Researcher: An arginine, flanked on its strand by methionine and valine, stands out at this site on the bacterial large ribosomal subunit protein uL24.

The target sequence is: MKIRKNDNVKVISGKDRGKTGRVMRVDPARDRVYVEGLNIQKRHQRAQTLRDTQREQQAEGGVIEAPGPIHVSNVMLLDPKSGDPTRVSIKRDEGGRRVRVARKSGAEFDE

The starting antibody Fv is: VH: QVQLVQSGAEVKKPGASVKVSCKASGYTLTYSDINWVRQAPGQGLEWMGWIDPSDGETDYAQKVQGRVTMTADTSTSTAYMDLRSLRSDDTAVYYCARTLMLNGKVMIDVWGQGTTVTVSS VL: DIVMTQTPLSLSVTPGQPASISCKSSQSVLDDNGYNWLYWYLQKPGQPPQLLIYEGSNRASGVPDRFSGSGSGTDFTLKISRVEAEDVGIYYCMQKLQLPFTFGQGTKVEIK

In silico complex, binder last:
């Protein structure tokens, strides 16, 4: 998967089409990303644990709004230099690490 | 309090079907994937598949592909796993379990109590 | 499929002594974003599994700090610094990087 945490993306189809946001988390097994502010779903926060303790008393009991998953086919990466949607090329450094490059600008996504 | 409560034990003959229910309470069913995991007697855990209750999308393990259907009914907050053409090696405890993403962390945190399915000739 | 191999498969521990469980995966469970999709569960007798460690090294809420997870990629370790009677059960590692999700064979921990 080419999308990483902290990338900026634009939703190109489905719910939230045309909106942009920062990737909070990537789920490779499901080809899903979670994007800040998009596909917001309400969640109840309460964890099941080996033993409930003082931490549970500090946990926010109630409804929390959090991003739901978005399929990677419904988003495009935004060029870190221009801010426009871009396709991505992959190159590898000496150690075999992947480096993502915006095709139009040549900008590298890794900061 | 978040809970997943499953239907009761079942005894089946080979060739029959079983439908196990998993009722969610303390959270909205559509906010989390439901995984189905089974455990044969004296053996480890085996993932069977999952469903996204918000859109009904599913993925199944290859060993049960074609024999399993996972569904969700949001009006009753209940997920279902229907396993058909039962064989003796389907004898197991069947668990449902939810995936949670919170504060950038992903986990399967809450499990149902399990449903024993016995398939005997 | 990613095969998860646990060692040892059985462990008998004197109360108050440390325990250590190894989990090795046949392929790396580290994703391109630096997350290890590796989880530890405890299944106490007669109970469903319960989460101890998520994403390699993070303790789930309410899990005592005597439990710690470490490792990356293919090699992971669960340590219990001082085993207590309530820690009895079967410990499983699980990967969630790719389908199908897979578990280790389990490590049974008993008190001497």
């Amino acid at each position: 998967m080419k999308i990483r945490k902290n990338d900026n993306v634009k939703v190109i189809s489905g719910k939230d089409r045309g909106k942009t946001g920062r990737v909070m988390r990537v789920d490779p097994a499901r080809d899903r990303v979670y994007v800040e502010g998009l596909n917001i779903q309400k969640r109840h926060q309460r964890a099941q644990t080996l033993r409930d303790t003082q931490r549970e008393q500090q946990a926010e009991g109630g409804v929390i709004e959090a991003p739901g998953p978005i399929h990677v086919s419904n988003v495009m990466l935004l060029d870190p230099k221009s801010g426009d949607p871009t396709r991505v090329s992959i190159k590898r450094d000496e150690g075999g690490r992947r480096v993502r490059v915006a095709r139009k600008s040549g900008a590298e996504f890794d900061e | 309090q978040v809970q997943l409560v499953q239907s009761g034990a079942e005894v089946k003959k080979p060739g029959a079907s079983v439908k196990v229910s998993c009722k969610a309470s303390g959270y909205t069913l559509t906010y989390s994937d439901i995984n189905w995991v089974r455990q044969a007697p004296g053996q480890g855990l085996e993932w069977m598949g999952w469903i996204d209750p918000s859109d009904g999308e599913t993925d199944y393990a290859q060993k049960v592909q074609g024999r399993v259907t996972m569904t969700a009914d949001t009006s009753t907050s209940t997920a279902y796993m229907d396993l058909r053409s039962l064989r003796s090696d389907d004898t197991a405890v069947y668990y449902c379990a939810r995936t949670l993403m919170l504060n950038g962390k992903v986990m399967i945190d809450v499990w149902g109590q399990g449903t024993t399915v016995t398939v005997s000739s | 499929d990613i095969v998860m191999t646990q060692t040892p498969l059985s462990l008998s521990v004197t109360p108050g002594q440390p325990a250590s469980i190894s989990c090795k995966s046949s392929q790396s469970v580290l994703d391109d974003n630096g997350y290890n999709w590796l989880y530890w569960y405890l299944q106490k007798p007669g109970q469903p599994p319960q989460l101890l460690i998520y994403e390699g090294s993070n303790r789930a809420s309410g899990v005592p700090d005597r439990f710690s997870g470490s490792g990356s990629g293919t090699d992971f370790t669960l340590k219990i610094s001082r085993v207590e009677a309530e820690d009895v059960g079967i410990y499983y590692c699980m990967q969630k990087l790719q389908l199908p999700f897979t578990f280790g064979q389990g490590t049974k921990v008993e008190i001497k």

Modeller: The structures and outcomes here are all computed predictions, with no binding measurements behind them. Numbering is sequential along each chain. Antibody residues carry VH or VL, and the rest belong to the target. Each candidate is made from, and compared with, the best design so far, the incumbent.

Researcher: What does VL Asp32Gly do in CDR-L1?

Modeller: The starting design has no reliable pose, so the contacts of its residues, this aspartate included, are unknown. Predicted affinity falls. Glycine removes a charge and loosens the backbone, and either could matter.

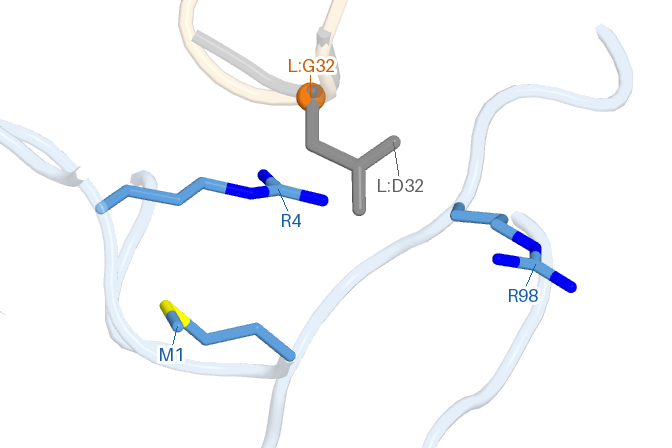
VL Asp32Gly is shown with target Met1, Arg4 and Arg98, with the old side chain gray, the new one orange and target residues blue. Each close-up shows one of several predicted models, with close polar atoms joined by dashes; only those that persist from model to model count as bonds in the text.

Researcher: And VH Leu102Thr, in CDR-H3?

Modeller: It scores below the incumbent. Threonine is smaller and more polar than leucine, but with neither version reliably placed, no contact explains the loss.

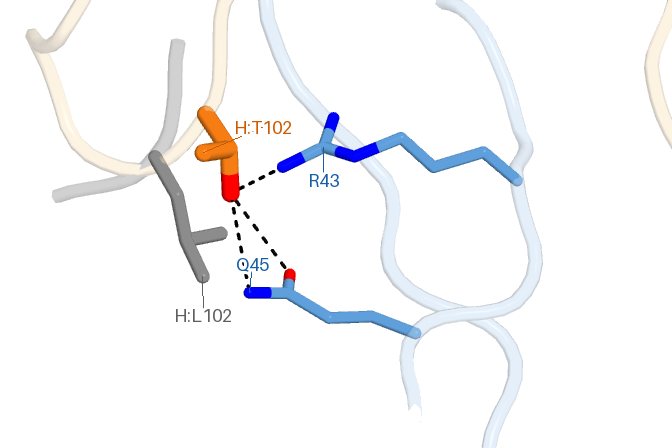
VH Leu102Thr is shown with target Arg43 and Gln45.

Researcher: VL Glu55Lys reverses a charge in CDR-L2. What follows?

Modeller: Predicted affinity decreases, and the pose stays uncertain. A positive charge may be unwelcome against a target so rich in arginine and lysine.

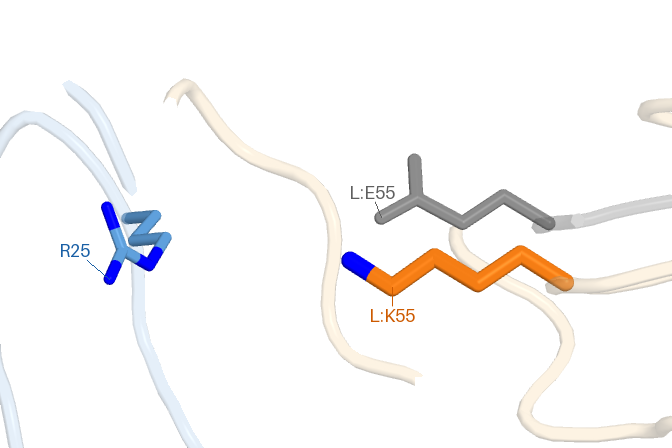
VL Glu55Lys appears with target Arg25.

Researcher: What about VL Leu97Tyr, in CDR-L3?

Modeller: This candidate is predicted to bind worse. The bulkier ring might fit poorly, though there is no dependable pose to check.

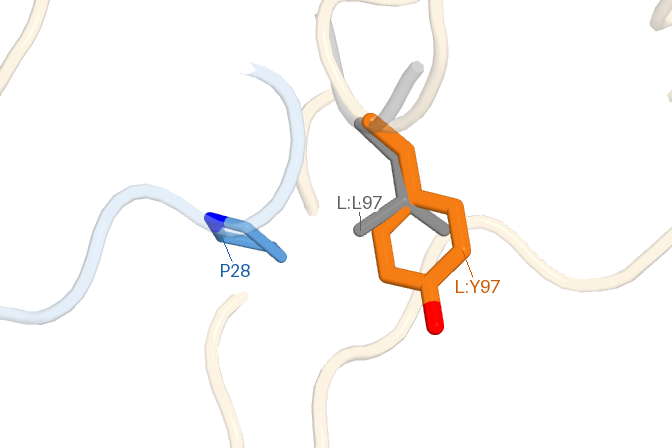
VL Leu97Tyr is drawn with target Pro28.

Researcher: How does VH Tyr31Gln fare, trading a ring for an amide in CDR-H1?

Modeller: It scores about level, so the incumbent stays. The glutamine does have a defined placement, lying against Gln41 with hydrogen bonds involving backbone to Gln41 and Arg43, but these bring no clear advantage.

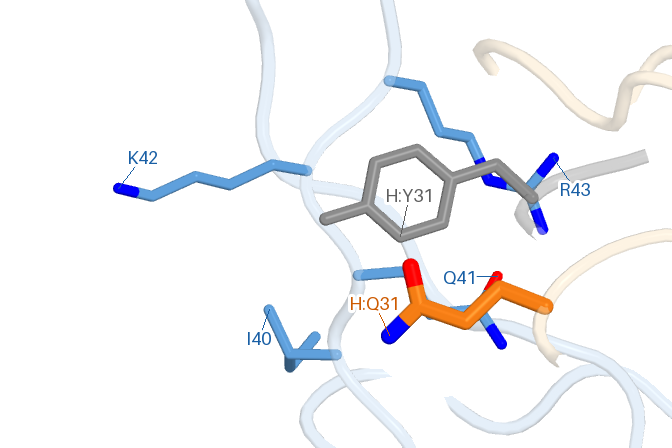
VH Tyr31Gln is shown with target Gln41, Lys42 and Arg43.

Researcher: Does VL Trp37Tyr, a smaller aromatic in CDR-L1, matter?

Modeller: It comes out behind in the prediction. The pose is unresolved, so I can only suggest that tryptophan's broader surface is useful.

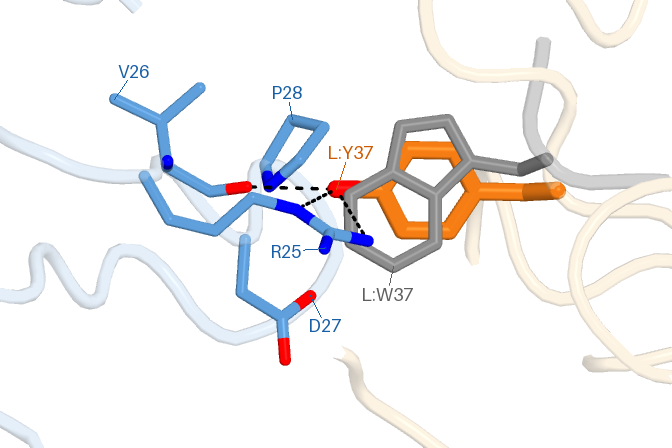
VL Trp37Tyr appears with target Arg25, Asp27 and Pro28.

Researcher: And the opposite exchange in that loop, VL Tyr35Trp?

Modeller: Predicted affinity falls, again without a settled pose. Either the added bulk or the missing hydroxyl could be responsible.

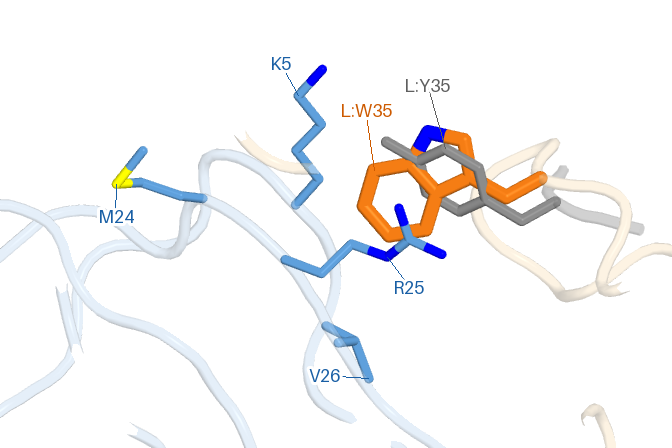
VL Tyr35Trp is drawn with target Lys5, Met24 and Arg25.

Researcher: What does VH Tyr31Leu do in CDR-H1?

Modeller: Predicted affinity is essentially unchanged and the placement unclear, so tyrosine remains. Since glutamine also ties, the ring seems dispensable in this background.

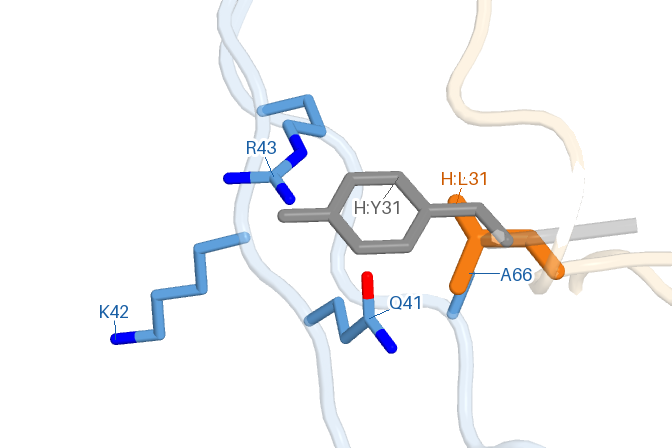
VH Tyr31Leu is shown with target Gln41, Lys42, Arg43 and Ala66.

Researcher: VL Leu99Phe puts a ring into CDR-L3. With what result?

Modeller: It scores about the same and is not kept. Phenylalanine rests against Ala29 and Arg30 on a target helix, without evident benefit.

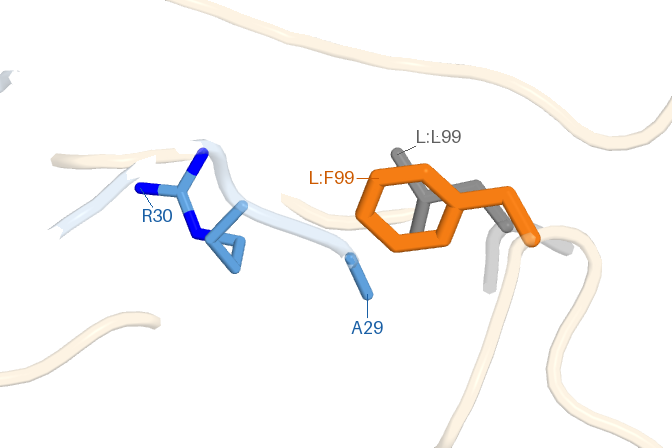
VL Leu99Phe appears with target Ala29 and Arg30.

Researcher: What about VL Asp31Val, in CDR-L1?

Modeller: It is predicted to bind worse. No trustworthy pose shows why, but the loop may need aspartate's charge or hydrogen bonding.

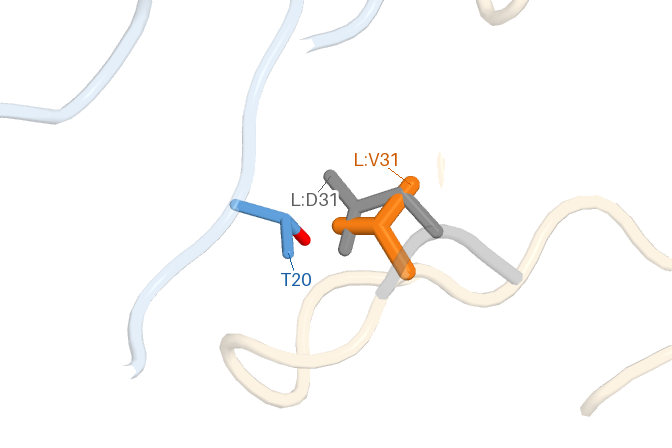
VL Asp31Val is shown with target Thr20, the old binder laid onto the new pose.

Researcher: And VL Leu97Ile, which moves a side-chain branch in CDR-L3?

Modeller: The prediction is roughly a tie, with the pose still uncertain, and leucine stays. This position seems to accept a similar aliphatic residue more readily than tyrosine.

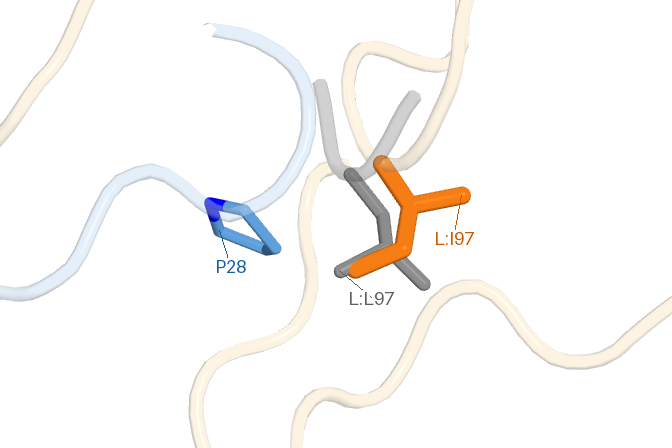
VL Leu97Ile is drawn with target Pro28.

Researcher: VL Asn33Asp turns an amide into an acid in CDR-L1. What happens?

Modeller: The asparagine's contacts are unknown. Predicted affinity rises sharply, and this becomes the incumbent. The aspartate lies against Arg4 and Lys5, forming a salt bridge with Arg4 and a hydrogen bond to the Lys5 backbone. Adding negative charge with little change in shape probably anchors the antibody to this basic loop.

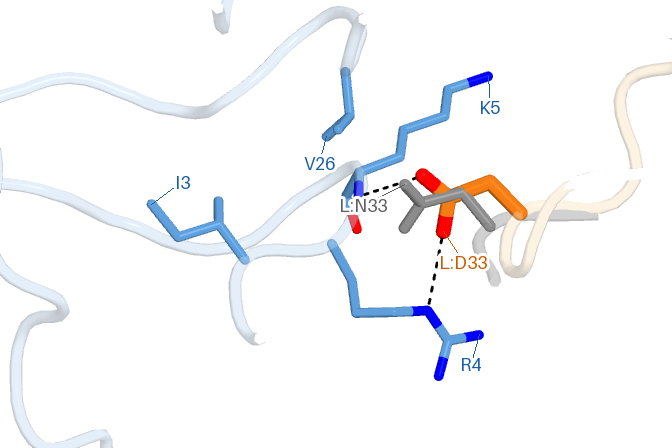
VL Asn33Asp appears with target Ile3, Arg4, Lys5 and Val26.

Researcher: On that background, what does VH Gly104Phe do in CDR-H3?

Modeller: Glycine makes only a backbone hydrogen bond to Arg25. Predicted affinity increases, and the substitution is carried forward. Phenylalanine keeps that bond and presses against Met24, Arg25 and Pro67, likely covering nonpolar surface that glycine leaves bare. Elsewhere, VL Ser61 gains a hydrogen bond to target Asp52, while VL Tyr35 loses its packing against Lys5.

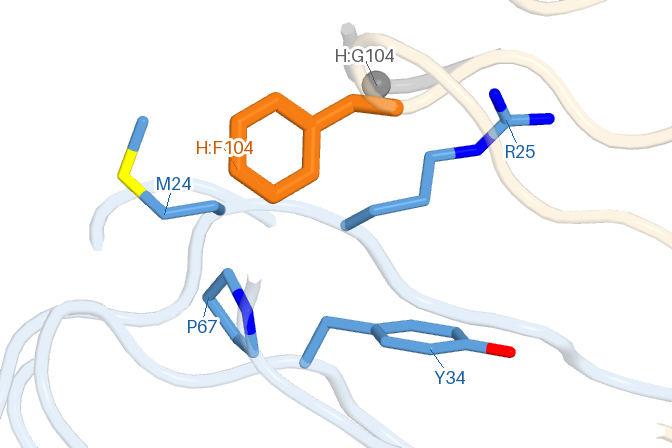
VH Gly104Phe is shown with target Met24, Arg25, Tyr34 and Pro67.

Researcher: How about VL Trp37His, in CDR-L1?

Modeller: Tryptophan lies across Arg25, Asp27 and Pro28. The candidate scores below the incumbent. Histidine retains only Pro28, and the salt bridge from VL Lys96 to Asp27 disappears, although VH Tyr31 gains a hydrogen bond to the Lys42 backbone. With tyrosine also behind, the large indole seems to be what suits this patch.

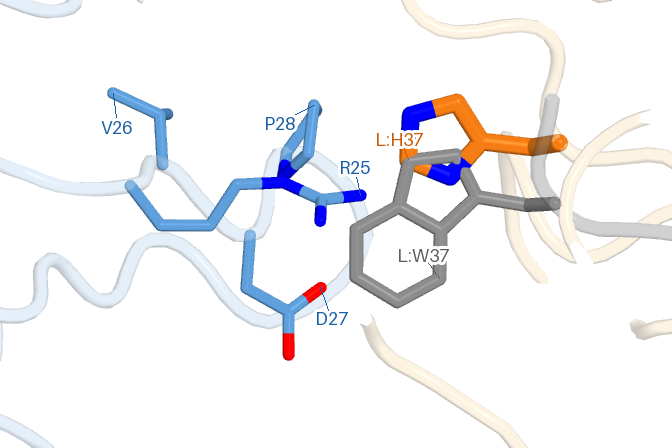
VL Trp37His is drawn with target Arg25, Asp27 and Pro28.

Researcher: And VH Val106Leu, in CDR-H3?

Modeller: Valine only grazes Arg25 and Asp27. Leucine comes out ahead in the prediction and joins the incumbent. It sits against both residues and Tyr34, so its extra reach probably fills a gap. VL Leu99 also gains contact with Ala29, while the VL Ser61 hydrogen bond and VL Lys96 salt bridge are lost.

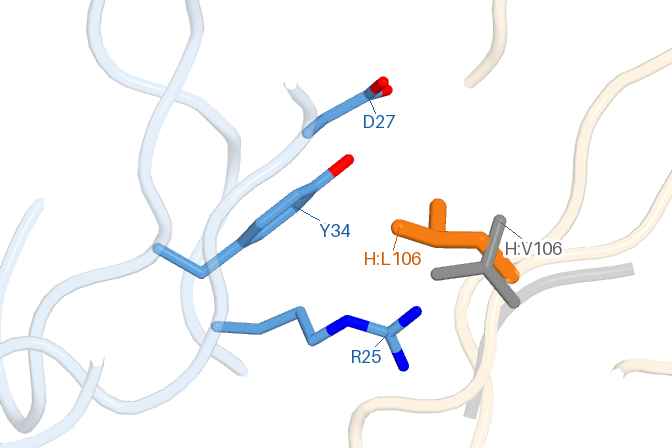
VH Val106Leu appears with target Arg25, Asp27 and Tyr34.

Researcher: What does VL Asp31Leu do in CDR-L1?

Modeller: Aspartate just brushes Val26 and Pro28. Predicted affinity falls steeply. Leucine meets Pro28, but the pose shifts: VL Asp33 loses its Arg4 packing and its bond to the Lys5 backbone, and VL Leu97 leaves Pro28. A new salt bridge from VL Asp32 to Arg4 does not compensate. Since valine also loses here, aspartate may hold the loop in shape for its neighbours.

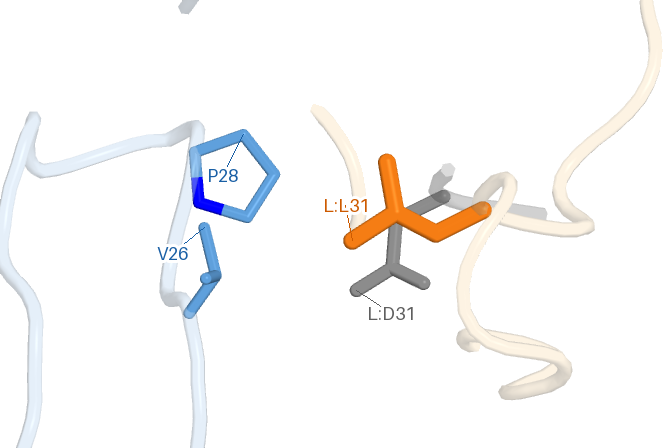
VL Asp31Leu is shown with target Val26 and Pro28.

Researcher: And VL Ser61Thr, in CDR-L2?

Modeller: Serine has no consistent target contact in the incumbent. Predicted affinity holds about steady, so serine stays. Threonine finds no lasting partner either, which probably explains the tie.

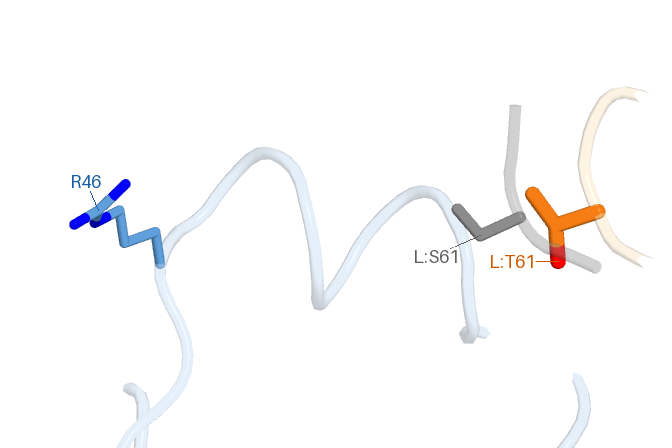
VL Ser61Thr is drawn with target Arg46.

Researcher: Which design is best overall?

Modeller: The one combining VL Asn33Asp with VH Gly104Phe/Val106Leu. It scores far above the start, and its interface is predicted with confidence.

Its sequence is: VH: QVQLVQSGAEVKKPGASVKVSCKASGYTLTYSDINWVRQAPGQGLEWMGWIDPSDGETDYAQKVQGRVTMTADTSTSTAYMDLRSLRSDDTAVYYCARTLMLNFKLMIDVWGQGTTVTVSS VL: DIVMTQTPLSLSVTPGQPASISCKSSQSVLDDDGYNWLYWYLQKPGQPPQLLIYEGSNRASGVPDRFSGSGSGTDFTLKISRVEAEDVGIYYCMQKLQLPFTFGQGTKVEIK

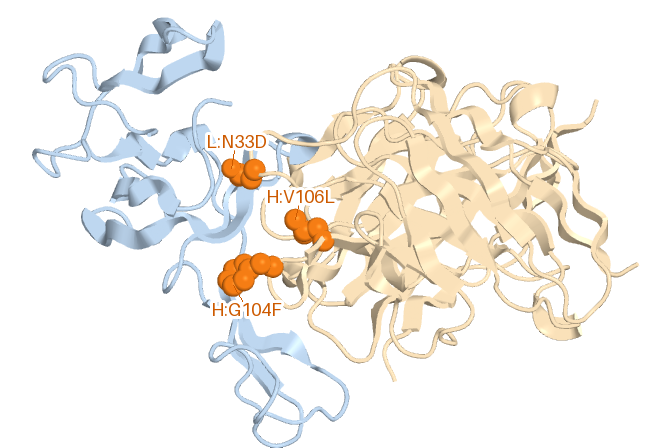
The final complex is shown with the target pale blue, the binder pale orange and side chains that differ from the start as orange spheres.

Researcher: What does this target want from a binder?

Modeller: The predictions favor acids facing its basic residues. VL Asp32 and VL Asp33 meet Arg4, and the latter bonds to the Lys5 backbone, though its salt bridge is absent from the final model. VL Glu55 pairs with Arg25. VH Asp33, VH Asp52, VH Asp55 and VH Glu57 share salt bridges to Arg30 and Arg32, although no candidate tests those acids.

They also favor large hydrophobic side chains around Arg25: an aromatic at VH 104 reaching Met24, Tyr34 and Pro67, leucine at VH 106 against Asp27 and Tyr34, and tryptophan at VL 37 extending to Pro28. VL Leu97 adds aliphatic contact with that proline, and VL Tyr35 hydrogen bonds to Lys5.

The predictions argue against a positive charge at VL 55, smaller rings at VL 37, bulkier residues at VL 35 or VL 97, glycine at VL 32 and threonine at VH 102. They also disfavor hydrophobic replacements for VL Asp31, even though that aspartate hardly contacts the target.